Antibody Fv edits against a Streptomyces DUF4145 domain-containing protein

Target sequence: MTGTTLEVHVRALCVKHSVDIALPNGSPKKADTMNADLKKAGVYDGLRQKQITAWMDLRNKAAHGDYAEYDKAQVRLFIDGVRDFMVKYPA

Starting Fv, numbered sequentially along each chain: VH: EVQLVESGGGLVQPGGSLRLSCAASGFTLSNYLLNWVRQAPGKGLEWVSYINLDGSIIYYADSVKGRFTISRDNAKNSLYLQMNSLRAEDTAVYYCARDIPVRGSYNKDDDREYWGQGTLVTVSS VL: DIVMTQSPLSLPVTPGEPASISCRSSQSLLPFGTFQVLDWYLQKPGQSPQLLIYLVSRRLSGVPDRFSGSGSGTDFTLKISRVEAEDVGVYYCMQDSEPRTFGQGTRLEIK

Backbone model:
Amino acid sequence: MTGTTLEVHVRALCVKHSVDIALPNGSPKKADTMNADLKKAGVYDGLRQKQITAWMDLRNKAAHGDYAEYDKAQVRLFIDGVRDFMVKYPA
Amino acid sequence: EVQLVESGGGLVQPGGSLRLSCAASGFTLSNYLLNWVRQAPGKGLEWVSYINLDGSIIYYADSVKGRFTISRDNAKNSLYLQMNSLRAEDTAVYYCARDIPVRGSYNKDDDREYWGQGTLVTVSS
Amino acid sequence: DIVMTQSPLSLPVTPGEPASISCRSSQSLLPFGTFQVLDWYLQKPGQSPQLLIYLVSRRLSGVPDRFSGSGSGTDFTLKISRVEAEDVGVYYCMQDSEPRTFGQGTRLEIK
């Protein structure tokens, strides 16, 4: 079974809850902006917003090759947490 | 010294039950993600079950889902596997294993992945 | 469950020669973002398994640099640049991007 990426799910939640996924100039919103907008729209609370920010930060460290900034256990917790989030907040 | 000691294995008939225990010493179990892994005689490794730090997330292999229950008692520094409706194909050495420490653990002896020595479960008539 | 398929299953090697073990997953390990949780274990004779490499290519502290891991998507490789006698045992790949599954194992032996 394959999972979905965190950003894809956050974007899908925006669509489900009628939160814009593009800026007024037509450019796609960044993941941090969509996360903040979902919290502002009341889809989830501020604690969830901070958790998602932390998961996105971990993903960014991996994308930049900042391997000293995280360990195997943090990756396991990221995968568990994102999977649980997608179950609890279905798009 | 970091140790994981499995116990509770033995001979059991098909359809029977056993409860395996894994006692941890030399480290605080509540800081670790935990797994059961088994190895049938002469065969390869097969993951059985996973439990996160507080037990809020648990996974099972399809082959044991519905029959086995993983649990942890962090106050007793122990991991458990309740095995019901046992079958011949469950015959194996069962290992408990802790993953690499979660960030923020300060015990230097806890910075590695460790596996116990295993306990043998034989399911035979 | 994701099926992990290793090849070869038996690998006799002359000491000092290189060895290469292939691992293929039945599904891509990429769908969970940037992380591919693909690990390599060694089980030496009479011992419990030990982790060598995690997250495709990261050597665990204390693992010699003659061990290297690589790959992406569905295809992964463990290489040993110069096999030593202490490397004898069974090597397993393991994915943990979905609920954990192991490959069948590759028995490395000295010829």
């Amino acid at each position: 079974m394959t999972g979905t990426t965190l950003e894809v799910h956050v974007r899908a939640l925006c669509v489900k809850h009628s939160v814009d996924i593009a800026l007024p100039n037509g450019s796609p919103k960044k993941a941090d902006t969509m996360n903040a907008d979902l919290k502002k729209a009341g889809v989830y609370d501020g604690l969830r917003q901070k958790q998602i920010t932390a998961w996105m930060d971990l993903r960014n460290k991996a994308a930049h090759g900042d391997y000293a900034e995280y360990d195997k256990a943090q990756v396991r917790l990221f995968i568990d947490g994102v999977r649980d989030f997608m179950v609890k907040y279905p798009a | 010294e970091v140790q994981l000691v499995e116990s509770g294995g033995g001979l059991v008939q098909p359809g029977g039950s056993l409860r395996l225990s894994c006692a941890a010493s030399g480290f605080t179990l509540s800081n670790y993600l935990l797994n059961w892994v088994r190895q049938a005689p002469g065969k390869g490794l097969e993951w059985v079950s996973y439990i996160n730090l507080d037990g809020s997330i648990i996974y099972y292999a399809d082959s044991v889902k519905g029959r086995f229950t993983i649990s942890r008692d962090n106050a007793k520094n122990s991991l458990y596997l309740q095995m019901n409706s046992l079958r011949a194909e469950d015959t194996a050495v069962y290992y408990c294993a802790r993953d690499i420490p979660v960030r923020g653990s300060y015990n230097k002896d806890d910075d590695r992945e460790y596996w116990g020595q295993g306990t043998l479960v034989t399911v035979s008539s | 469950d994701i099926v992990m398929t290793q090849s070869p299953l038996s690998l006799p090697v002359t000491p000092g020669e290189p060895a290469s073990i292939s691992c293929r997953s039945s599904q891509s390990l990429l769908p969970f973002g940037t992380f591919q949780v693909l690990d390599w274990y060694l089980q030496k004779p009479g011992q419990s398994p030990q982790l060598l490499i995690y997250l495709v290519s990261r050597r665990l502290s204390g693992v010699p640099d003659r061990f290297s891991g690589s790959g992406s998507g569905t295809d992964f490789t463990l290489k040993i640049s110069r096999v030593e006698a202490e490397d004898v045992g069974v090597y397993y790949c393991m994915q943990d991007s979905e609920p954990r599954t192991f490959g069948q194992g590759t028995r490395l032996e000295i010829k």

All structures and changes in binding described here came from computational modelling, not from measurement.

Mutant 1. VL p.Pro31Val, in CDR-L1, came out ahead of the starting design in the prediction. Proline had only grazed target Thr2 and Thr5, whereas valine rested against Ile79, a hydrophobic helix residue suited to a branched aliphatic partner. VL Phe32 also reached target Met86, and VH Glu113 formed a salt bridge with target Lys72, so the benefit may have included a wider adjustment of the pose. This mutant became the incumbent.

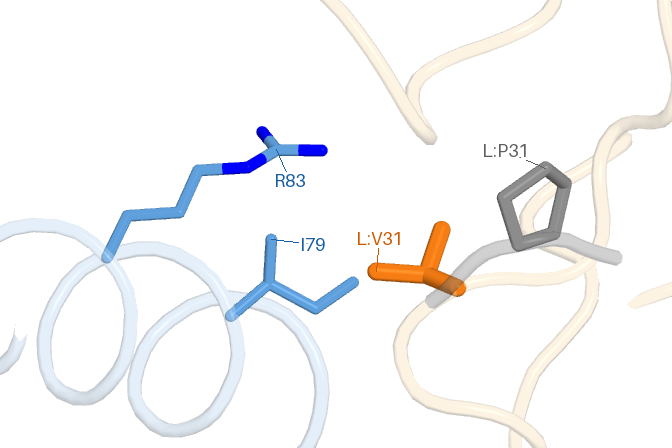
VL p.Pro31Val near target Ile79 and Arg83, with the old binder laid onto the new pose; in close-ups the old side chain is gray, the new one orange and target residues blue. Here and below, any dashes link polar atoms that lie close in one sampled model; the discussion ignores those that don't recur across predictions.

Mutant 2. With VH p.Ile100Ala and p.Arg103Thr, both in CDR-H3, computed binding stayed about level. Ile100 had leaned on target Lys72, while alanine merely brushed Ala73. Arg103 had hydrogen-bonded with target Ala68 and Asp71 through backbone atoms and touched Glu69 and Gln74; threonine kept no stable contact. These interactions apparently contributed little net benefit. The incumbent was retained.

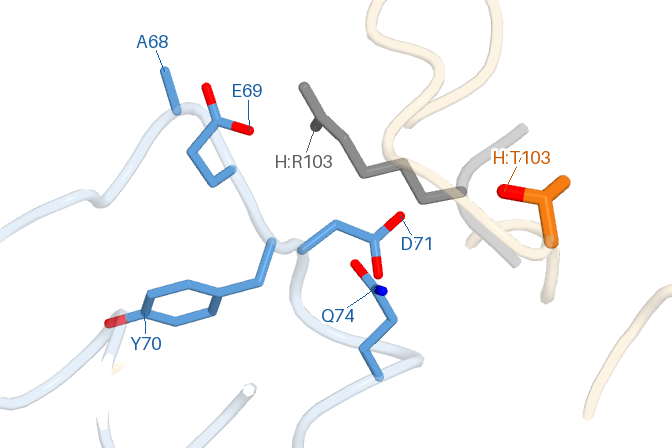
VH p.Arg103Thr with target Ala68, Glu69, Tyr70, Asp71 and Gln74.

Mutant 3. VH p.Tyr50Trp, in CDR-H2, was expected to reduce affinity. Tyrosine had lain against target Arg76 and Asp80 and hydrogen-bonded to the latter. Tryptophan kept only the packing against Asp80, suggesting that the larger ring fitted poorly beside this charged pair. The edit was dropped.

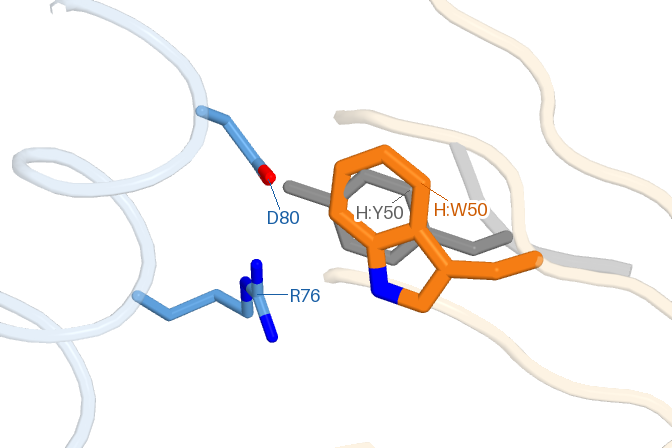
VH p.Tyr50Trp with target Arg76 and Asp80.

Mutant 4. VL p.Arg58Asp, in CDR-L2, left predicted affinity essentially unchanged. Arginine had contacted target Tyr67 and Tyr70 and hydrogen-bonded to their backbones, all of which the short aspartate gave up. A new backbone hydrogen bond between VL Phe32 and target Thr2 may have compensated, or the arginine's bonds may have been worth little more than bonds to water. The incumbent stood.

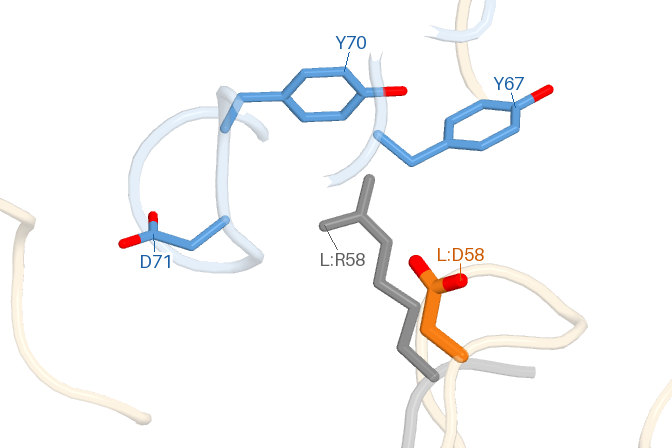
VL p.Arg58Asp with target Tyr67, Tyr70 and Asp71.

Mutant 5. Computed binding went down with the CDR-L1 pair VL p.Val31Ile and p.Val37Phe. Isoleucine preserved the contact with target Ile79, and phenylalanine pressed against Val75, Arg76 and Ile79, where Val37 had made only glancing contact. However, VL Phe32 lost target Arg83 and Met86, and VL Phe35 lost Leu58. The added bulk may have displaced these neighbouring rings, though neither edit could be blamed alone. Both were discarded.

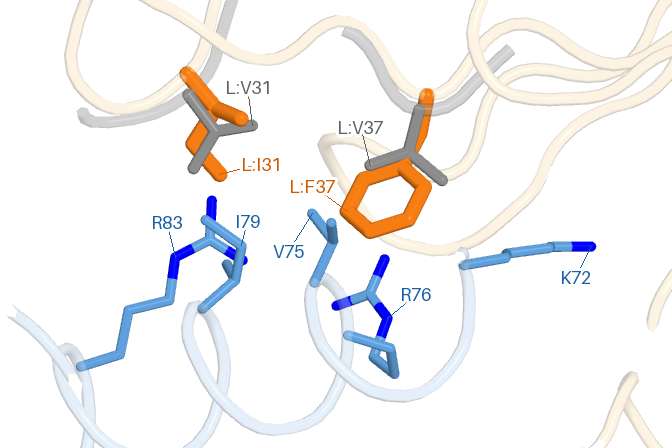
VL p.Val37Phe and p.Val31Ile with target Lys72, Val75, Arg76, Ile79 and Arg83.

Mutant 6. VH p.Tyr50Gly with VH p.Arg103Lys came out even with the incumbent in the prediction. Glycine abandoned target Arg76 and Asp80, and lysine replaced the arginine's hydrogen bonds and packing with a contact at Asp71. Meanwhile VH Tyr59 hydrogen-bonded to target Asp80, and VL Asp96 settled against Arg76. Neighbours thus seemed able to cover for a missing side chain at VH 50, which suggested that tryptophan's problem had been more than a lost hydrogen bond. Neither edit was kept.

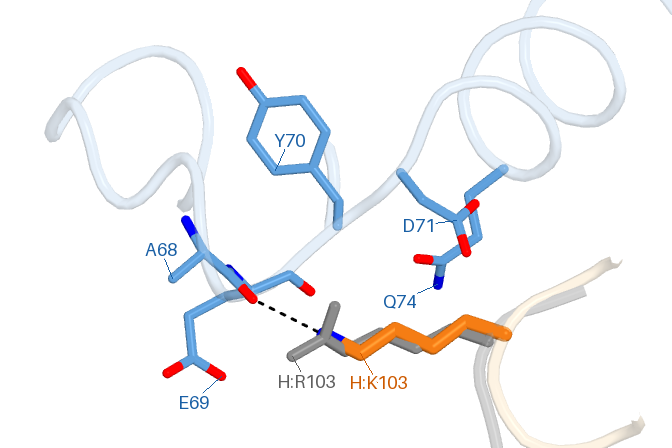
VH p.Arg103Lys with target Ala68, Glu69, Tyr70, Asp71 and Gln74.

Mutant 7. VL p.Leu55Trp, in CDR-L2, fell behind in the prediction. Leucine had touched target Val75, and tryptophan extended to Asp71 and Lys72 as well. Although some contacts appeared elsewhere, the salt bridge from VH Glu113 to target Lys72 disappeared, as did the contacts of VL Phe32 with Arg83 and Met86. The indole probably took up more room than the site offered and shifted the interface. Leucine stayed.

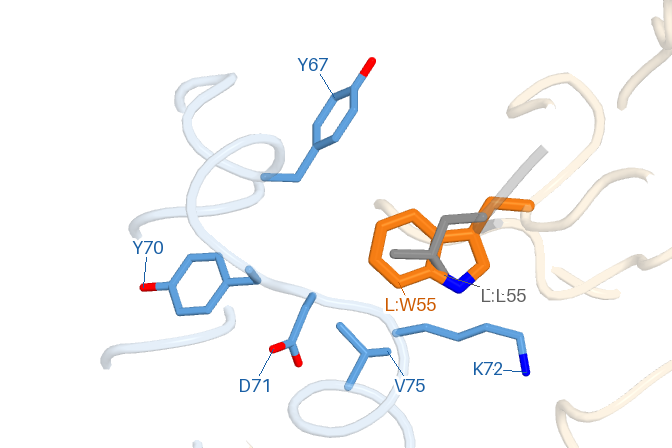
VL p.Leu55Trp with target Tyr67, Tyr70, Asp71, Lys72 and Val75.

Mutant 8. VL p.Thr34Val, in CDR-L1, was expected to enhance affinity. Threonine had contacted target Arg59; valine kept that contact and added Ala62 and Ala63. Exchanging a hydroxyl for a methyl preserved the shape of the side chain while plausibly providing a better match for the nonpolar alanine patch on this helix. The mutant became the new incumbent.

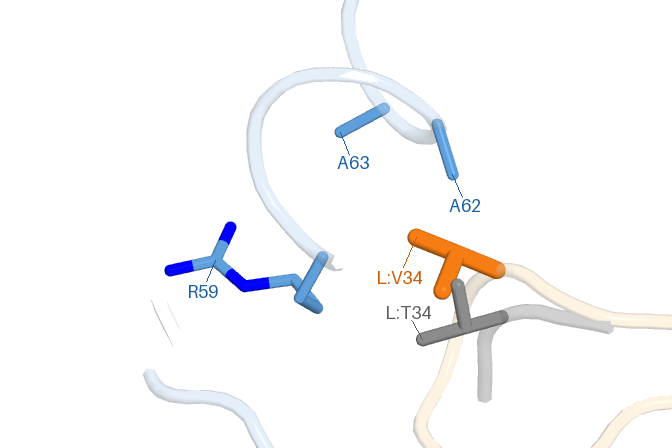
VL p.Thr34Val with target Arg59, Ala62 and Ala63.

Mutant 9. Combining VH p.Val102Asp in CDR-H3 with VL p.Phe32Tyr in CDR-L1 sent computed binding down. Val102 had covered target Ala73 and Leu77, which aspartate scarcely reached. Tyr32 retained the phenylalanine's contacts with target Phe78, Ile79 and Val82 and added Thr5, but lost Arg83 and Met86. Each edit brought a polar group to a largely hydrophobic surface, so either could have been costly. The pair was set aside.

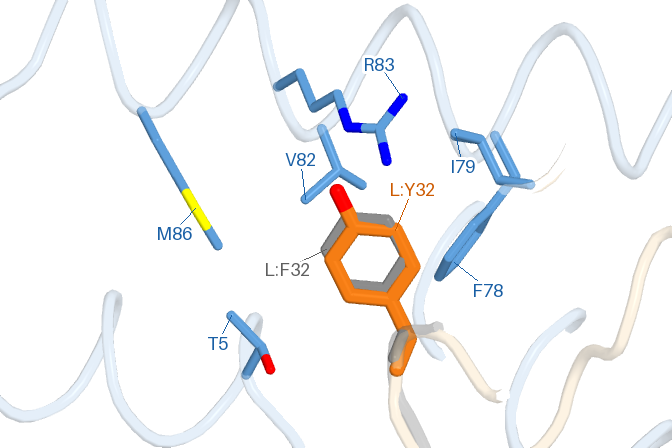
VL p.Phe32Tyr with target Thr5, Phe78, Ile79, Val82, Arg83 and Met86.

Mutant 10. Computed binding went up with VH p.Arg103Lys and the framework edit VL p.Tyr54Arg. Arg103 had no persistent contact in the current incumbent, whereas lysine lay against target Gln74. Tyr54 had rested on target Lys72, and arginine instead formed a salt bridge with the loop residue Asp71. VL Asp39 and Leu55 now packed against target Lys72, although VL Phe32 lost Arg83 and Met86. The new charge pair was an attractive explanation, but the edits were not tested separately. Both passed into the new incumbent.

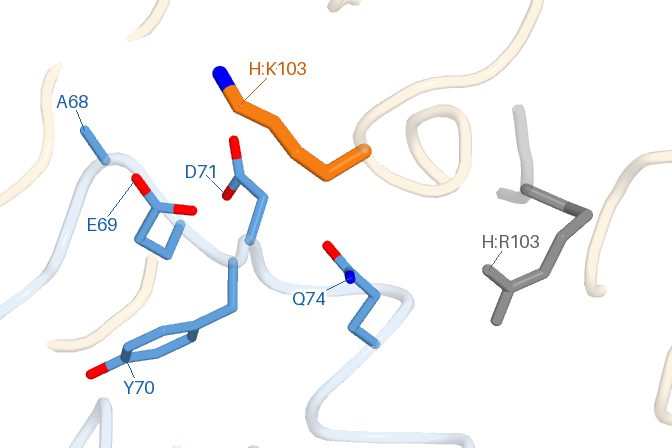
VH p.Arg103Lys with target Ala68, Glu69, Tyr70, Asp71 and Gln74, the old binder laid onto the new pose.

Mutant 11. VL p.Phe35Tyr, in CDR-L1, together with VL p.Arg54Ile came out far behind in the prediction. Tyrosine kept the ring's contacts with target Ala62, Tyr70, Val75 and Phe78 and added a hydrogen bond to the Leu58 backbone. Isoleucine touched target Lys72 but gave up the Asp71 salt bridge, and VL Leu55 moved from Lys72 toward Tyr70. The lost charge pair, a hydroxyl forced into a nonpolar pocket, or both could have been responsible. The incumbent remained.

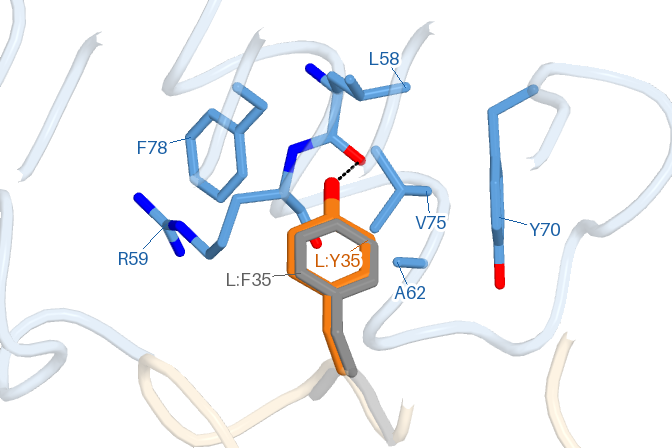
VL p.Phe35Tyr with target Leu58, Arg59, Ala62, Tyr70, Val75 and Phe78.

Mutant 12. A reduction in affinity was expected from VH p.Tyr59Asn in CDR-H2 plus VH p.Asp99Trp in CDR-H3. Tyr59 had touched and hydrogen-bonded to target Asp80, which the shorter asparagine did not reach. Tryptophan leaned on target Lys72, where Asp99 had made only faint contact, but removed a negative charge near that lysine. VL Arg100 also came close to the like-charged target Arg76. The individual costs could not be separated, and both edits were dropped.

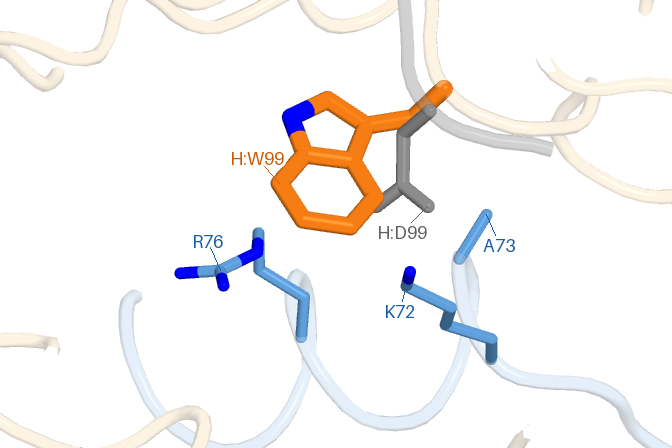
VH p.Asp99Trp with target Lys72, Ala73 and Arg76.

Mutant 13. Under VL p.Ser97Met, in CDR-L3, computed binding declined. Serine's backbone had hydrogen-bonded to target Arg83, while methionine only skimmed Arg76 and Arg83. VH Tyr50 also lost its packing against target Asp80. Since the missing bond involved the main chain, the longer side chain had probably nudged the loop out of position. Serine was retained.

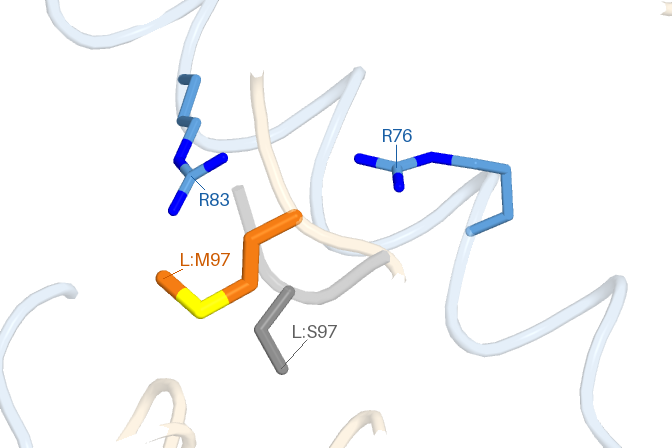
VL p.Ser97Met with target Arg76 and Arg83.

Mutant 14. VH p.Ile57Arg, in CDR-H2, and VL p.Leu55Ser together were expected to reduce affinity sharply. Arg57 kept the isoleucine's contact with target Asp80 and added a salt bridge to Asp84. Serine, however, lost the leucine's hold on target Lys72 and Val75. The salt bridge from VL Arg54 to target Asp71 also vanished, along with packing by VL Asp39 and VH Tyr50. Leu55 may have supported its neighbours, although a cost from Arg57 could not be excluded. Neither edit was carried forward.

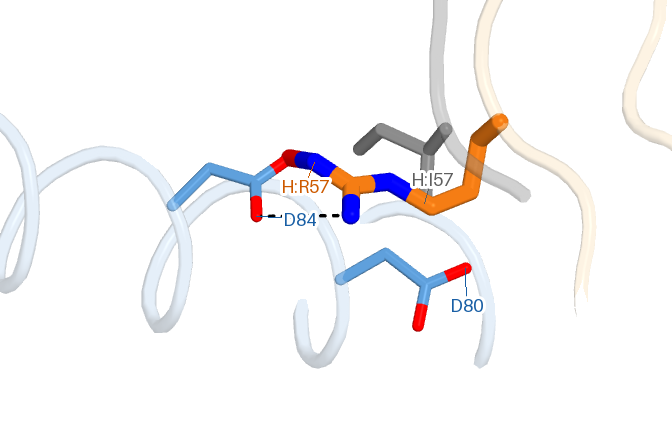
VH p.Ile57Arg with target Asp80 and Asp84.

Mutant 15. VL p.Leu55Pro alone drove computed binding far down. Leucine had rested against target Lys72 and Val75, but the proline mutant yielded no reliable model of the complex, so its contacts could not be interpreted. Proline might have both removed that packing and distorted CDR-L2. The incumbent was unchanged.

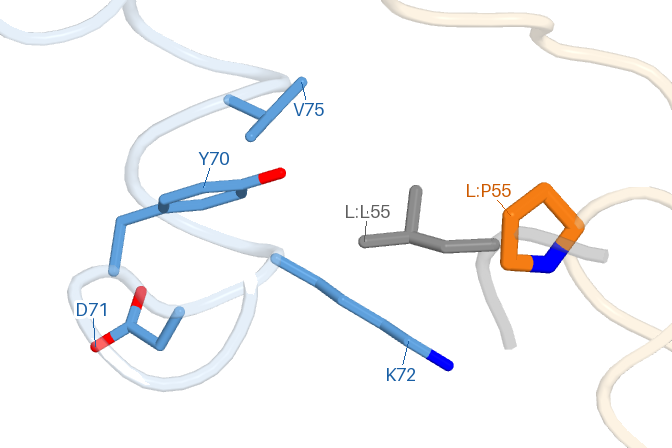
VL p.Leu55Pro with target Tyr70, Asp71, Lys72 and Val75.

The best design overall was mutant 10, carrying VH p.Arg103Lys and VL p.Pro31Val, p.Thr34Val and p.Tyr54Arg. It came out far ahead of the start in the prediction, with an interface modelled at moderate confidence.

Final Fv: VH: EVQLVESGGGLVQPGGSLRLSCAASGFTLSNYLLNWVRQAPGKGLEWVSYINLDGSIIYYADSVKGRFTISRDNAKNSLYLQMNSLRAEDTAVYYCARDIPVKGSYNKDDDREYWGQGTLVTVSS VL: DIVMTQSPLSLPVTPGEPASISCRSSQSLLVFGVFQVLDWYLQKPGQSPQLLIRLVSRRLSGVPDRFSGSGSGTDFTLKISRVEAEDVGVYYCMQDSEPRTFGQGTRLEIK

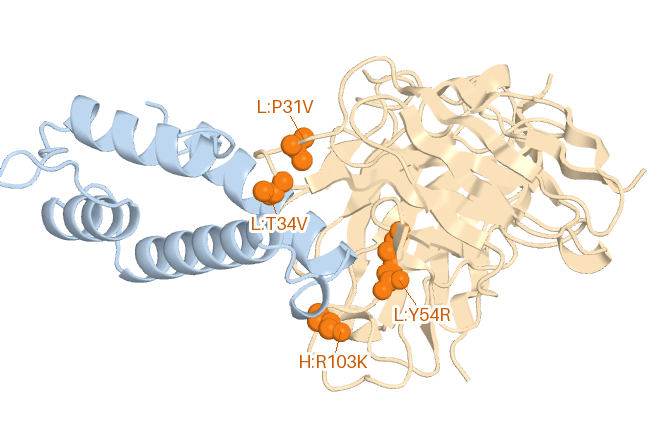
The whole final complex, with the target pale blue, the binder pale orange and side chains differing from the start as orange spheres.

The predictions favored compact, nonpolar side chains against the target's hydrophobic helical surfaces. The clearest cases were valine at VL 31 against Ile79, valine at VL 34 against Ala62 and Ala63, and leucine at VL 55 against Lys72 and Val75, where every replacement tried fared worse. VL Phe32 and Phe35 covered the surface around target Phe78, and VH Val102 covered Ala73 and Leu77. Polar replacements at these positions lost ground, though only in paired edits.

Around this core, the favored design matched the target's charges: VL Arg54 with Asp71, VL Asp39 and VH Glu113 with Lys72, VL Asp96 with Arg76, and VL Glu98 with Arg83. VH Tyr50 and Tyr59 hydrogen-bonded to target Asp80, and the small VL Ser97 offered its backbone to Arg83. VL 58 and VH 100 and 103 appeared more tolerant. The predictions argued against tryptophan at VH 50 or VL 55, proline at VL 55, methionine at VL 97 and added bulk at VL 31 and 37 together, and against gaining a new contact at the expense of those around it.